Mutating a nanobody against an archaeal UPF0201 protein

The target is UPF0201 protein E6H16_10475, from Candidatus Bathyarchaeota archaeon.

Target sequence: MTDSGSDNILVEAVVEVRPSEDIEKVKTALSKVITGPIDIVETGQNRFNLRMRSNQRSSLDKLKMIIQRDRIRTAARAVLNRHIEGETLEVYLNKQVAYAGHVSFSQPEGESPLGPIRLVIRSSNLNNVVNWLTSGS

Starting nanobody, numbered sequentially rather than by an antibody scheme: QVQLVESGGGLVQAGGSLRLSCAASGIIFSNYLLAWYRQDPGKQRALVARILTVDSIYYDDSVKGRFTISRDNAKNTVHLQMNSLKPEDTAVYYCNAIELKTVETYWGQGTQVTVSS

Structure prediction before any mutation:
Amino acid sequence: MTDSGSDNILVEAVVEVRPSEDIEKVKTALSKVITGPIDIVETGQNRFNLRMRSNQRSSLDKLKMIIQRDRIRTAARAVLNRHIEGETLEVYLNKQVAYAGHVSFSQPEGESPLGPIRLVIRSSNLNNVVNWLTSGS
Amino acid sequence: QVQLVESGGGLVQAGGSLRLSCAASGIIFSNYLLAWYRQDPGKQRALVARILTVDSIYYDDSVKGRFTISRDNAKNTVHLQMNSLKPEDTAVYYCNAIELKTVETYWGQGTQVTVSS
């Protein structure tokens, strides 16, 4: 397998902070599944998202570990492959499940009253990224 | 080294007013999202009011029209004016600051507000 050290990977994870939510808990949920710098982005009058952006595959190390630990590699690979469009992979994670340290793929809307974590991965070789993310070791 | 220090709490009769203040050292509030939370015994902290700018303010429904949050970036302070106080407003109130670019979060030690009937 060729070195995945290509500088072409971009990872973005975004999650809404609802007015009733504790921002620290939302940051915890996001941090359980990705690694990288997180900032706050105002999206409306006193409405905020937390956002992580990274150009490093290692930002996904926690997600890879959860997939391996919870033995959901085959299911995760199927979901991830199904959501590749061109050089973009977009999936949604349940925010409350992420807070608990697990991964559940969800619909973009309507599955959680608190909204999902939106994970976007861009790469010229998404097949390699997905295979790595869902590998056994 | 970062400290948030609340003041202005105390005992007040129902219908009265208090002004809570929070002063910061070690950080400069102008880059921060600022809030007041309250904690009732046995419960988690709950958001009371939050301010980014004068045009970006949130109030919990239970305090709308009675409480006003404001910030004074020149003095590095945030305030909560609490009017028409009710016994239900009795709680420990906490100052909260969150840096926009890092989500680094700071809390004060809390100040007791007690509203007697």

Every structure and outcome here is a model's prediction, and none comes from an experiment.

1. As a result of mutating leucine 52 to serine and valine 103 to alanine, predicted affinity increases. In CDR2, Leu52 rests against target Phe48, whereas Ser52 hydrogen-bonds to target Glu42, taking over from binder Ser56. In CDR3, Ala103 gives up valine's contacts with target Asp39 and Leu50 but keeps Lys27, Ile38 and Ile40, and its backbone now bonds to Lys27. The smaller side chain may let the loop settle closer, though either mutation could account for the gain. We carry both forward in the parent, our best design so far.

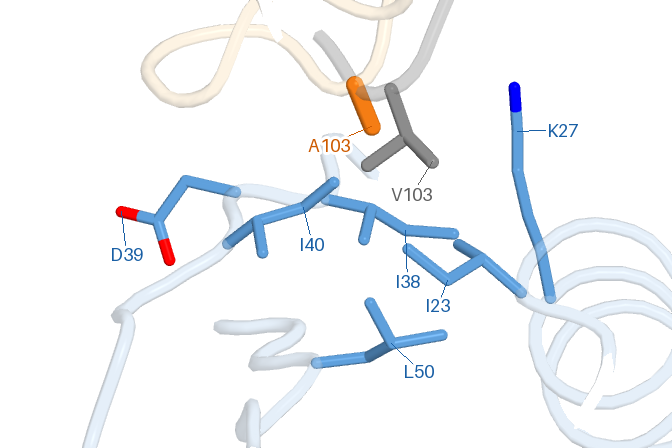
Valine 103 to alanine near target Lys27, Ile38 and Ile40, with the old side chain gray, the new one orange and target residues blue. Here and below, any dashes link polar atoms that lie close in one sampled model; the description keeps to bonds found in a majority of the models.

2. With arginine 50 to lysine and leucine 100 to glutamine, the binder is predicted to grip the target far less tightly. Lys50, in CDR2, preserves arginine's hydrogen bonds to the backbone of target Pro19 and Glu21, but loses the bond to Asn46 and the packing against Ile23 and Phe48. Gln100, in CDR3, meets target Ile40 much as leucine does. This suggests that positive charge alone cannot replace arginine's broad, flat tip, although a polar glutamine beside a hydrophobic residue may also cost something.

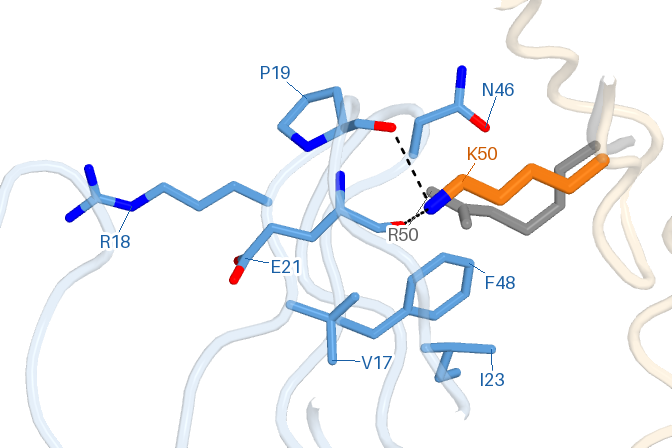
Arginine 50 to lysine, with target Pro19, Glu21, Ile23, Asn46 and Phe48.

3. We change threonine 102 to leucine and alanine 103 to tryptophan, and what follows for predicted binding is severe impairment. In the parent, Thr102 only grazes target Ile38, while Ala103 nestles among target Lys27, Ile38 and Ile40. The variant cannot be placed reliably on the target, so we have no new contacts to read. A plausible inference is that tryptophan is too bulky for alanine's niche.

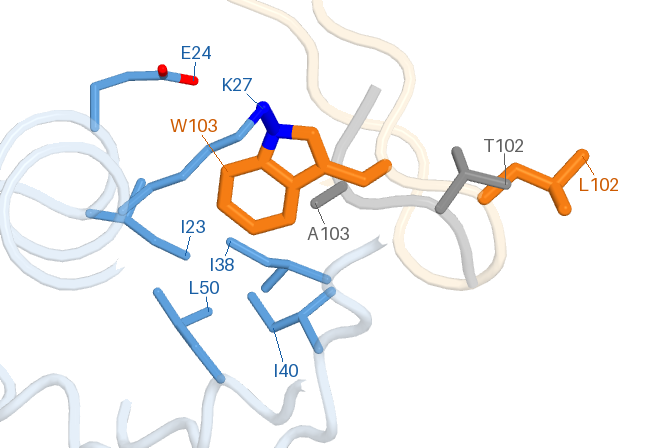
Threonine 102 to leucine and alanine 103 to tryptophan, near target Lys27, Ile38 and Ile40.

4. The variant with isoleucine 98 to leucine and alanine 103 to glycine looks, in the model, like neither a better nor a worse binder than the parent. Leu98, in CDR3, keeps the contact with target Ile23 and also reaches Ile40. Gly103 retains the backbone bond to target Lys27 but loses all of alanine's packing. A gain and a loss may be cancelling, or both may matter little. We keep the parent.

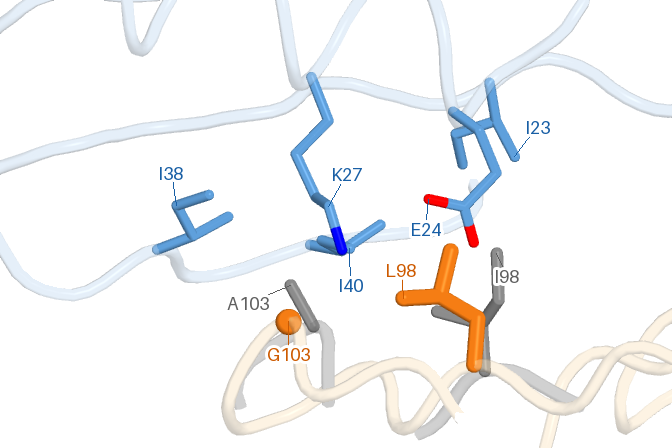
Isoleucine 98 to leucine and alanine 103 to glycine, with target Ile23, Lys27, Ile38 and Ile40.

5. We evaluate isoleucine 98 to leucine with glutamate 99 to serine, and the computed effect on binding is favorable. Leu98 again bridges target Ile23, on a helix, and Ile40, on a strand, a natural setting for a hydrophobic side chain. Binder residue 99 only skims Ile40 before and after, so its contacts explain little. Removing its charge may help, or leucine's benefit may emerge now that Ala103 is intact. Both mutations enter the parent.

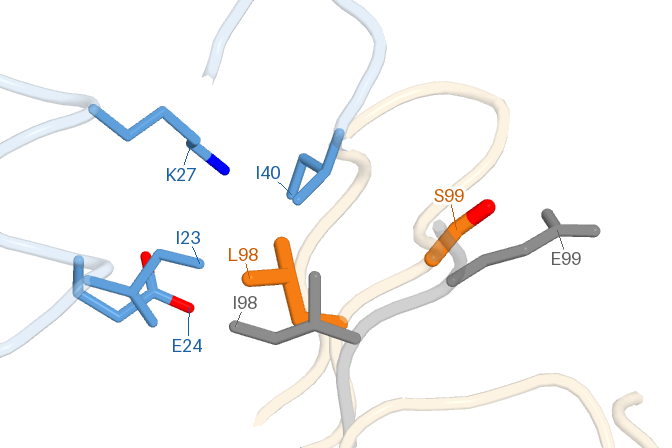
Isoleucine 98 to leucine and glutamate 99 to serine, beside target Ile23, Glu24, Lys27 and Ile40.

6. As a result of threonine 102 to phenylalanine and threonine 105 to leucine, modelled affinity falls sharply. Phe102 gains contact with target Pro37, and its backbone bonds to Ile38 and Asp39. Further along CDR3, Leu105 still touches target Glu24 but cannot make threonine's hydrogen bonds to Glu24 and Lys27. Binder Asn96 loses its bond to Glu24 too. Depriving these charged residues of polar partners may outweigh the added contacts.

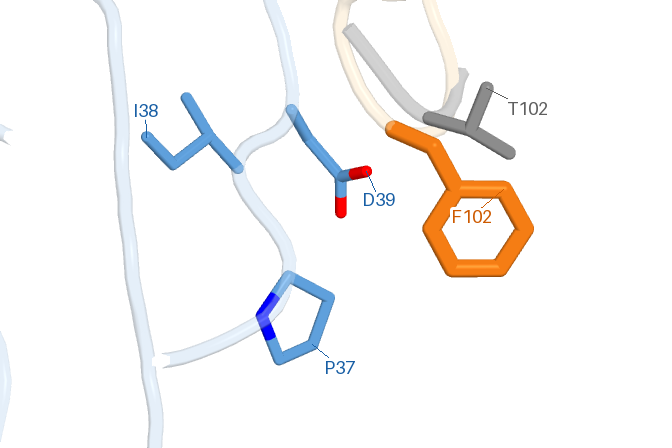
Threonine 102 to phenylalanine, alongside target Pro37, Ile38 and Asp39.

7. The form carrying asparagine 96 to tyrosine and leucine 100 to tyrosine is expected to hold the target less tightly. Tyr96, in CDR3, keeps a hydrogen bond to target Glu24 and also leans against it. Tyr100 preserves the contacts with target Ile40, reaches Phe48 and bonds to Glu42. Binder Thr105, however, loses its hold on target Glu24 and Lys27. The rings may be winning their contacts at the expense of a more useful part of the loop.

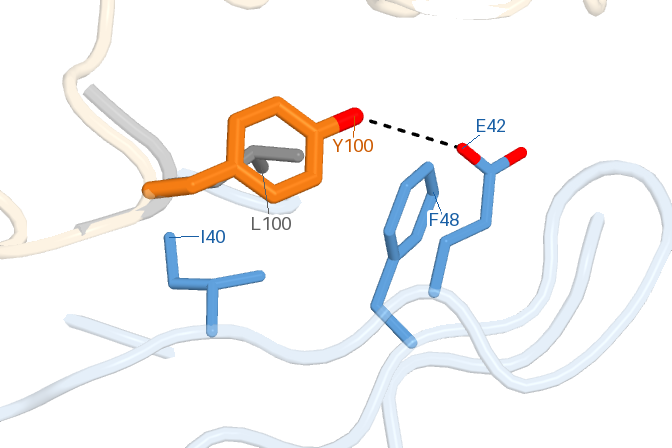
Leucine 100 to tyrosine, with target Ile40, Glu42 and Phe48.

8. We change leucine 33 to isoleucine and leucine 100 to isoleucine, and the predicted consequence is stronger binding. In CDR1, Ile33 stays against target Phe48 and trades Ile23 for Ile40. Ile100 keeps leucine's packing and backbone pairing with target Ile40. Nearby, binder Arg50 regains a bond to target Asn46, and binder Ser52 meets target Phe48. Branching closer to the backbone may fit this hydrophobic patch better, though we cannot separate the two mutations. This becomes the parent.

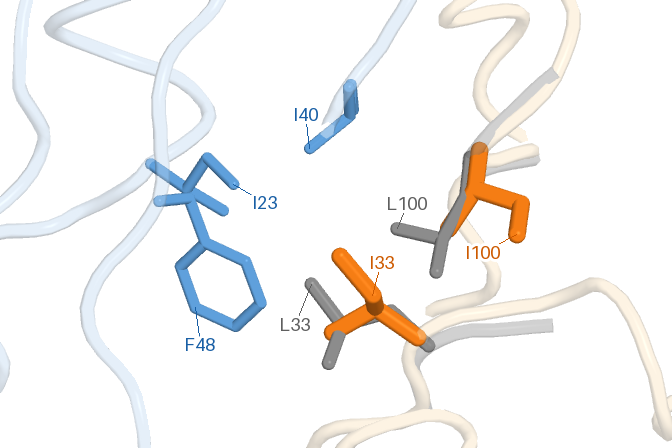
Leucine 33 to isoleucine and leucine 100 to isoleucine, with target Ile23, Ile40 and Phe48.

9. The variant with alanine 103 to proline and threonine 105 to phenylalanine looks like a far worse binder than the parent in the prediction. No dependable bound arrangement emerges, so we reason from the old contacts. Ala103 pairs its backbone with that of target Ile38, and proline, lacking an amide hydrogen, could disrupt such pairing. Phenylalanine has no hydroxyl to offer target Glu24 and Lys27. Either change could be responsible.

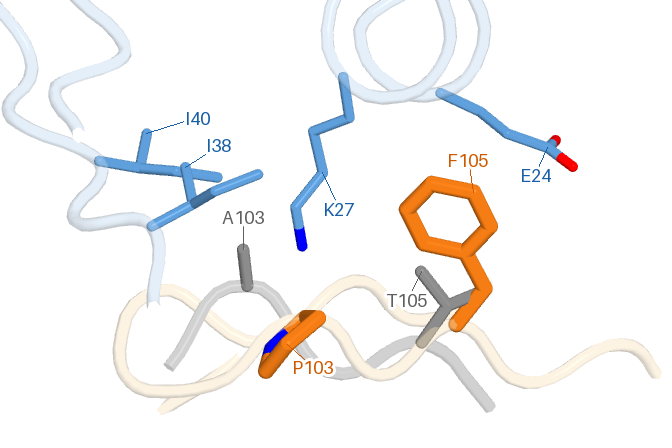
Alanine 103 to proline and threonine 105 to phenylalanine, near target Glu24, Lys27, Ile38 and Ile40.

10. We assess isoleucine 33 to lysine with serine 56 to asparagine, and the prediction for binding is strongly unfavorable. The parent's Ile33 covers target Ile40 and Phe48, while its Ser56, in CDR2, bonds to target Glu42 and Asn46 and lies against Gln45. The model finds no convincing placement for the variant. Lysine would bring charge into a hydrophobic patch, and asparagine may be too large for serine's close network of hydrogen bonds.

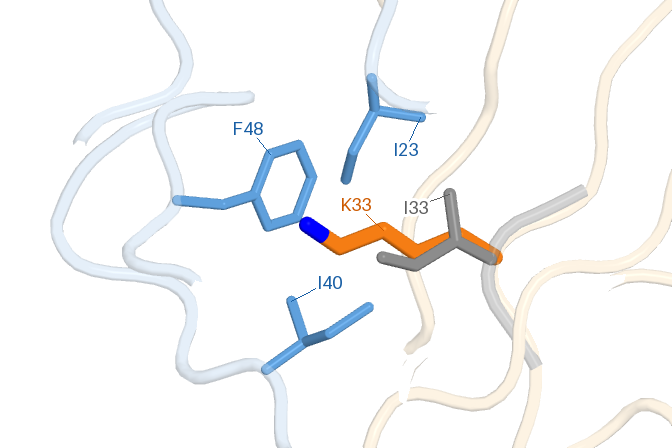
Isoleucine 33 to lysine, with the variant laid onto the parent's pose beside target Ile23, Ile40 and Phe48.

11. As a result of isoleucine 100 to threonine and alanine 103 to serine, computed affinity decreases. Both positions keep their backbone hydrogen bonds, and Thr100 still touches target Ile40. Ser103 stays against target Ile38 but loses Ile40, and binder Ile33 loses that contact as well. Each mutation puts a hydroxyl beside a nonpolar surface, so poorer hydrophobic cover of Ile40 is a likely explanation.

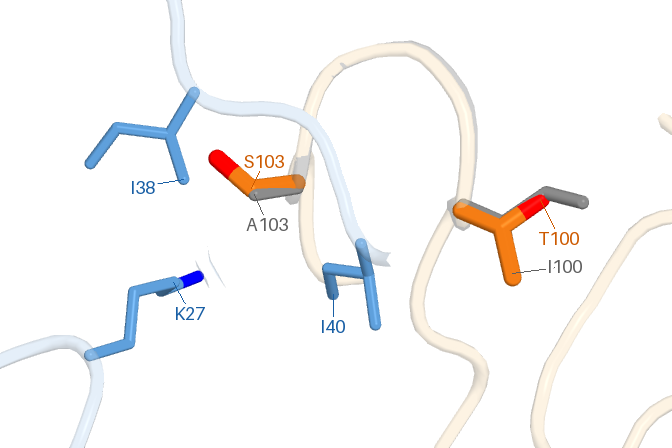
Isoleucine 100 to threonine and alanine 103 to serine, with target Lys27, Ile38 and Ile40.

12. With arginine 50 to glutamine and lysine 101 to glutamine, the binder is predicted to grip much more weakly. The shorter Gln50 loses the bonds to target Pro19, Glu21 and Asn46, and only brushes Asn46 and Phe48. The binder's framework Tyr37 also lets go of target Asp22. Binder residue 101 is peripheral either way, so the contacts point toward the missing arginine, although losing lysine's charge could contribute.

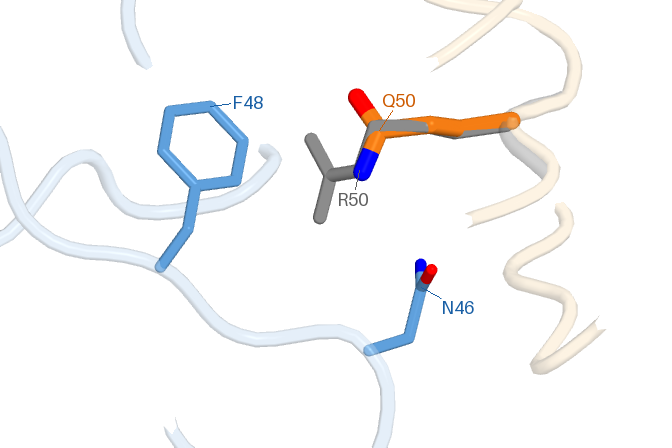
Arginine 50 to glutamine, with the parent laid onto the variant's pose near target Asn46 and Phe48.

13. We mutate isoleucine 33 to serine and threonine 102 to leucine, and what follows is a large loss of predicted binding. The modelled complex is too uncertain to give contacts. Small, polar serine probably cannot cover target Ile40 and Phe48 as isoleucine does. Thr102 makes only glancing contact with target Ile38, but Leu102 also appears in variant 3, so we cannot assume it is harmless.

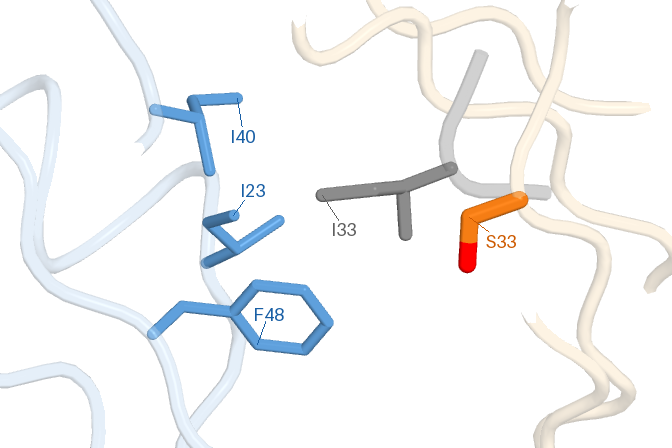
Isoleucine 33 to serine, with target Ile23, Ile40 and Phe48.

14. The variant with valine 54 to histidine and serine 99 to isoleucine looks, by computation, like a worse binder than the parent. In CDR2, Val54 scarcely reaches target Glu42, whereas His54 lies against it and forms a hydrogen bond. Ile99, like serine, stays at the fringe of target Ile40. The contacts do not explain the decline, and they remind us that an added hydrogen bond need not improve a design.

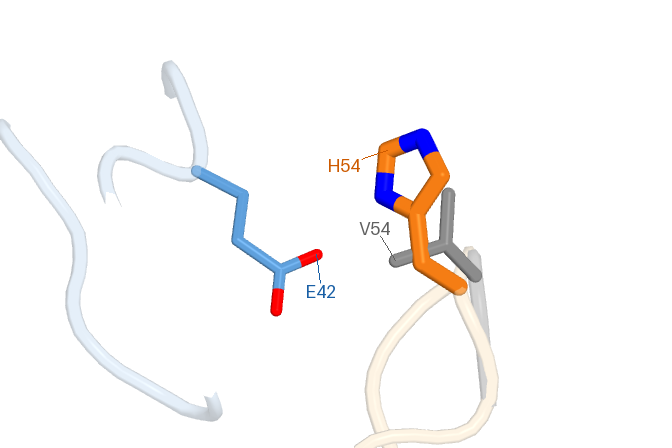
Valine 54 to histidine, beside target Glu42.

15. We evaluate isoleucine 57 to leucine with alanine 103 to isoleucine, and the modelled effect on binding is very unfavorable. Binder residue 57, in CDR2, remains marginal. Ile103 adds packing against target Lys27 and Asp39 but loses the backbone pairing with Ile38. Elsewhere, binder Arg50 leaves target Phe48, and binder Asn96 loses its bond to target Glu24. The larger side chain may prop CDR3 away from the strand, consistent with the earlier gain when alanine replaces valine.

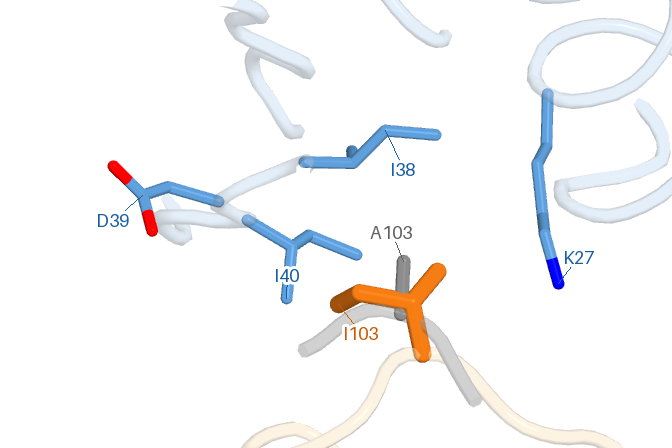
Alanine 103 to isoleucine, among target Lys27, Ile38, Asp39 and Ile40.

16. As a result of isoleucine 51 to threonine and isoleucine 100 to alanine, expected affinity drops. Ala100 hardly reaches target Ile40, and the backbone bond to that residue passes to binder Lys101. The binder's Ile33 and Leu98 lose Ile40 too, suggesting that Ile100 helps organize a hydrophobic cluster. Binder residue 51, in CDR2, has no consistent target contact in either form, though it could affect the nanobody's own fold.

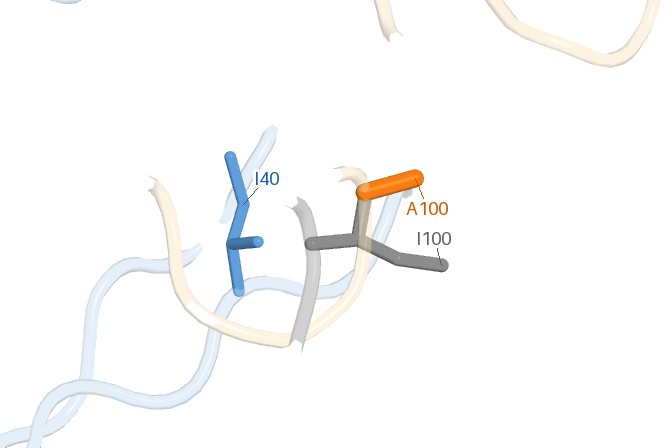
Isoleucine 100 to alanine, next to target Ile40.

17. The form with isoleucine 33 to glycine and isoleucine 57 to leucine is predicted to hold the target far less tightly. Its position on the target is unresolved. Glycine removes the side chain that spans target Ile40 and Phe48 and may loosen CDR1, whereas Ile57 only skirts target Asn46. Position 33 is the more obvious suspect, but Leu57 also accompanies the large loss in variant 15.

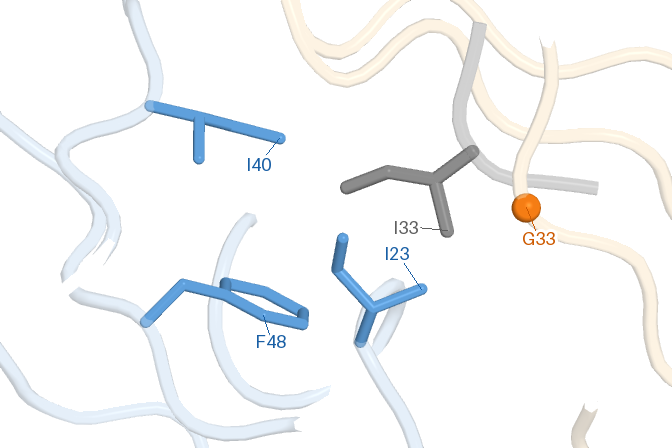
Isoleucine 33 to glycine, with target Ile23, Ile40 and Phe48.

The best design overall is variant 8, which is predicted to bind far better than the starting nanobody and has a confidently modelled interface. It carries leucine 33 to isoleucine, leucine 52 to serine, isoleucine 98 to leucine, glutamate 99 to serine, leucine 100 to isoleucine and valine 103 to alanine.

Final sequence: QVQLVESGGGLVQAGGSLRLSCAASGIIFSNYILAWYRQDPGKQRALVARISTVDSIYYDDSVKGRFTISRDNAKNTVHLQMNSLKPEDTAVYYCNALSIKTAETYWGQGTQVTVSS

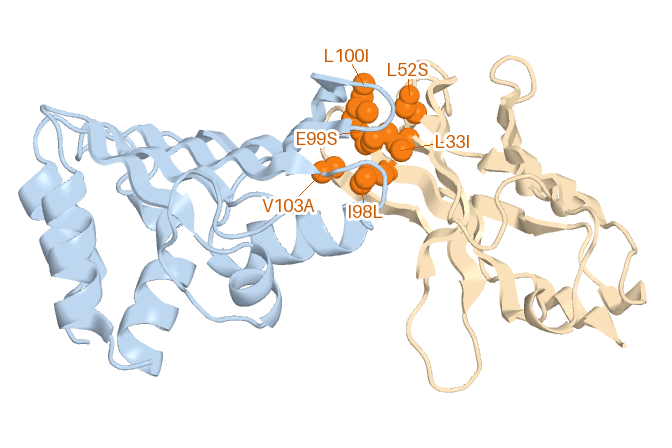
The whole final complex, with the target pale blue, the binder pale orange and the side chains that differ from the start as orange spheres.

So what does this target want? Our mutations come in pairs, so preferences at single positions are inferences. The predictions favor medium-sized aliphatic side chains over target Ile23, Ile40 and Phe48, supplied by binder Ile33, Leu98 and Ile100. They also favor a CDR3 backbone that pairs with the target strand at Ile38 and Ile40. Alanine suits binder position 103, apparently offering some packing while leaving room for that pairing.

Around this core, the predictions favor specific polar partners. Binder Arg50 reaches the target backbone at Pro19 and Glu21, and binder Ser52 and Ser56 between them engage target Glu42 and Asn46. Binder Asn96 and Thr105 serve target Glu24, with Thr105 also bonding to Lys27. The binder's Tyr37, Tyr58 and Trp107 contribute contacts too, but are never varied.

The predictions argue against lysine, serine or glycine at binder position 33, against replacing Arg50, and against polar or very small residues at 100. They also disfavor bulk or proline at 103 and hydrophobic replacements for Thr105. Extra contacts at the rim are not predicted to pay when they come at the cost of these interactions.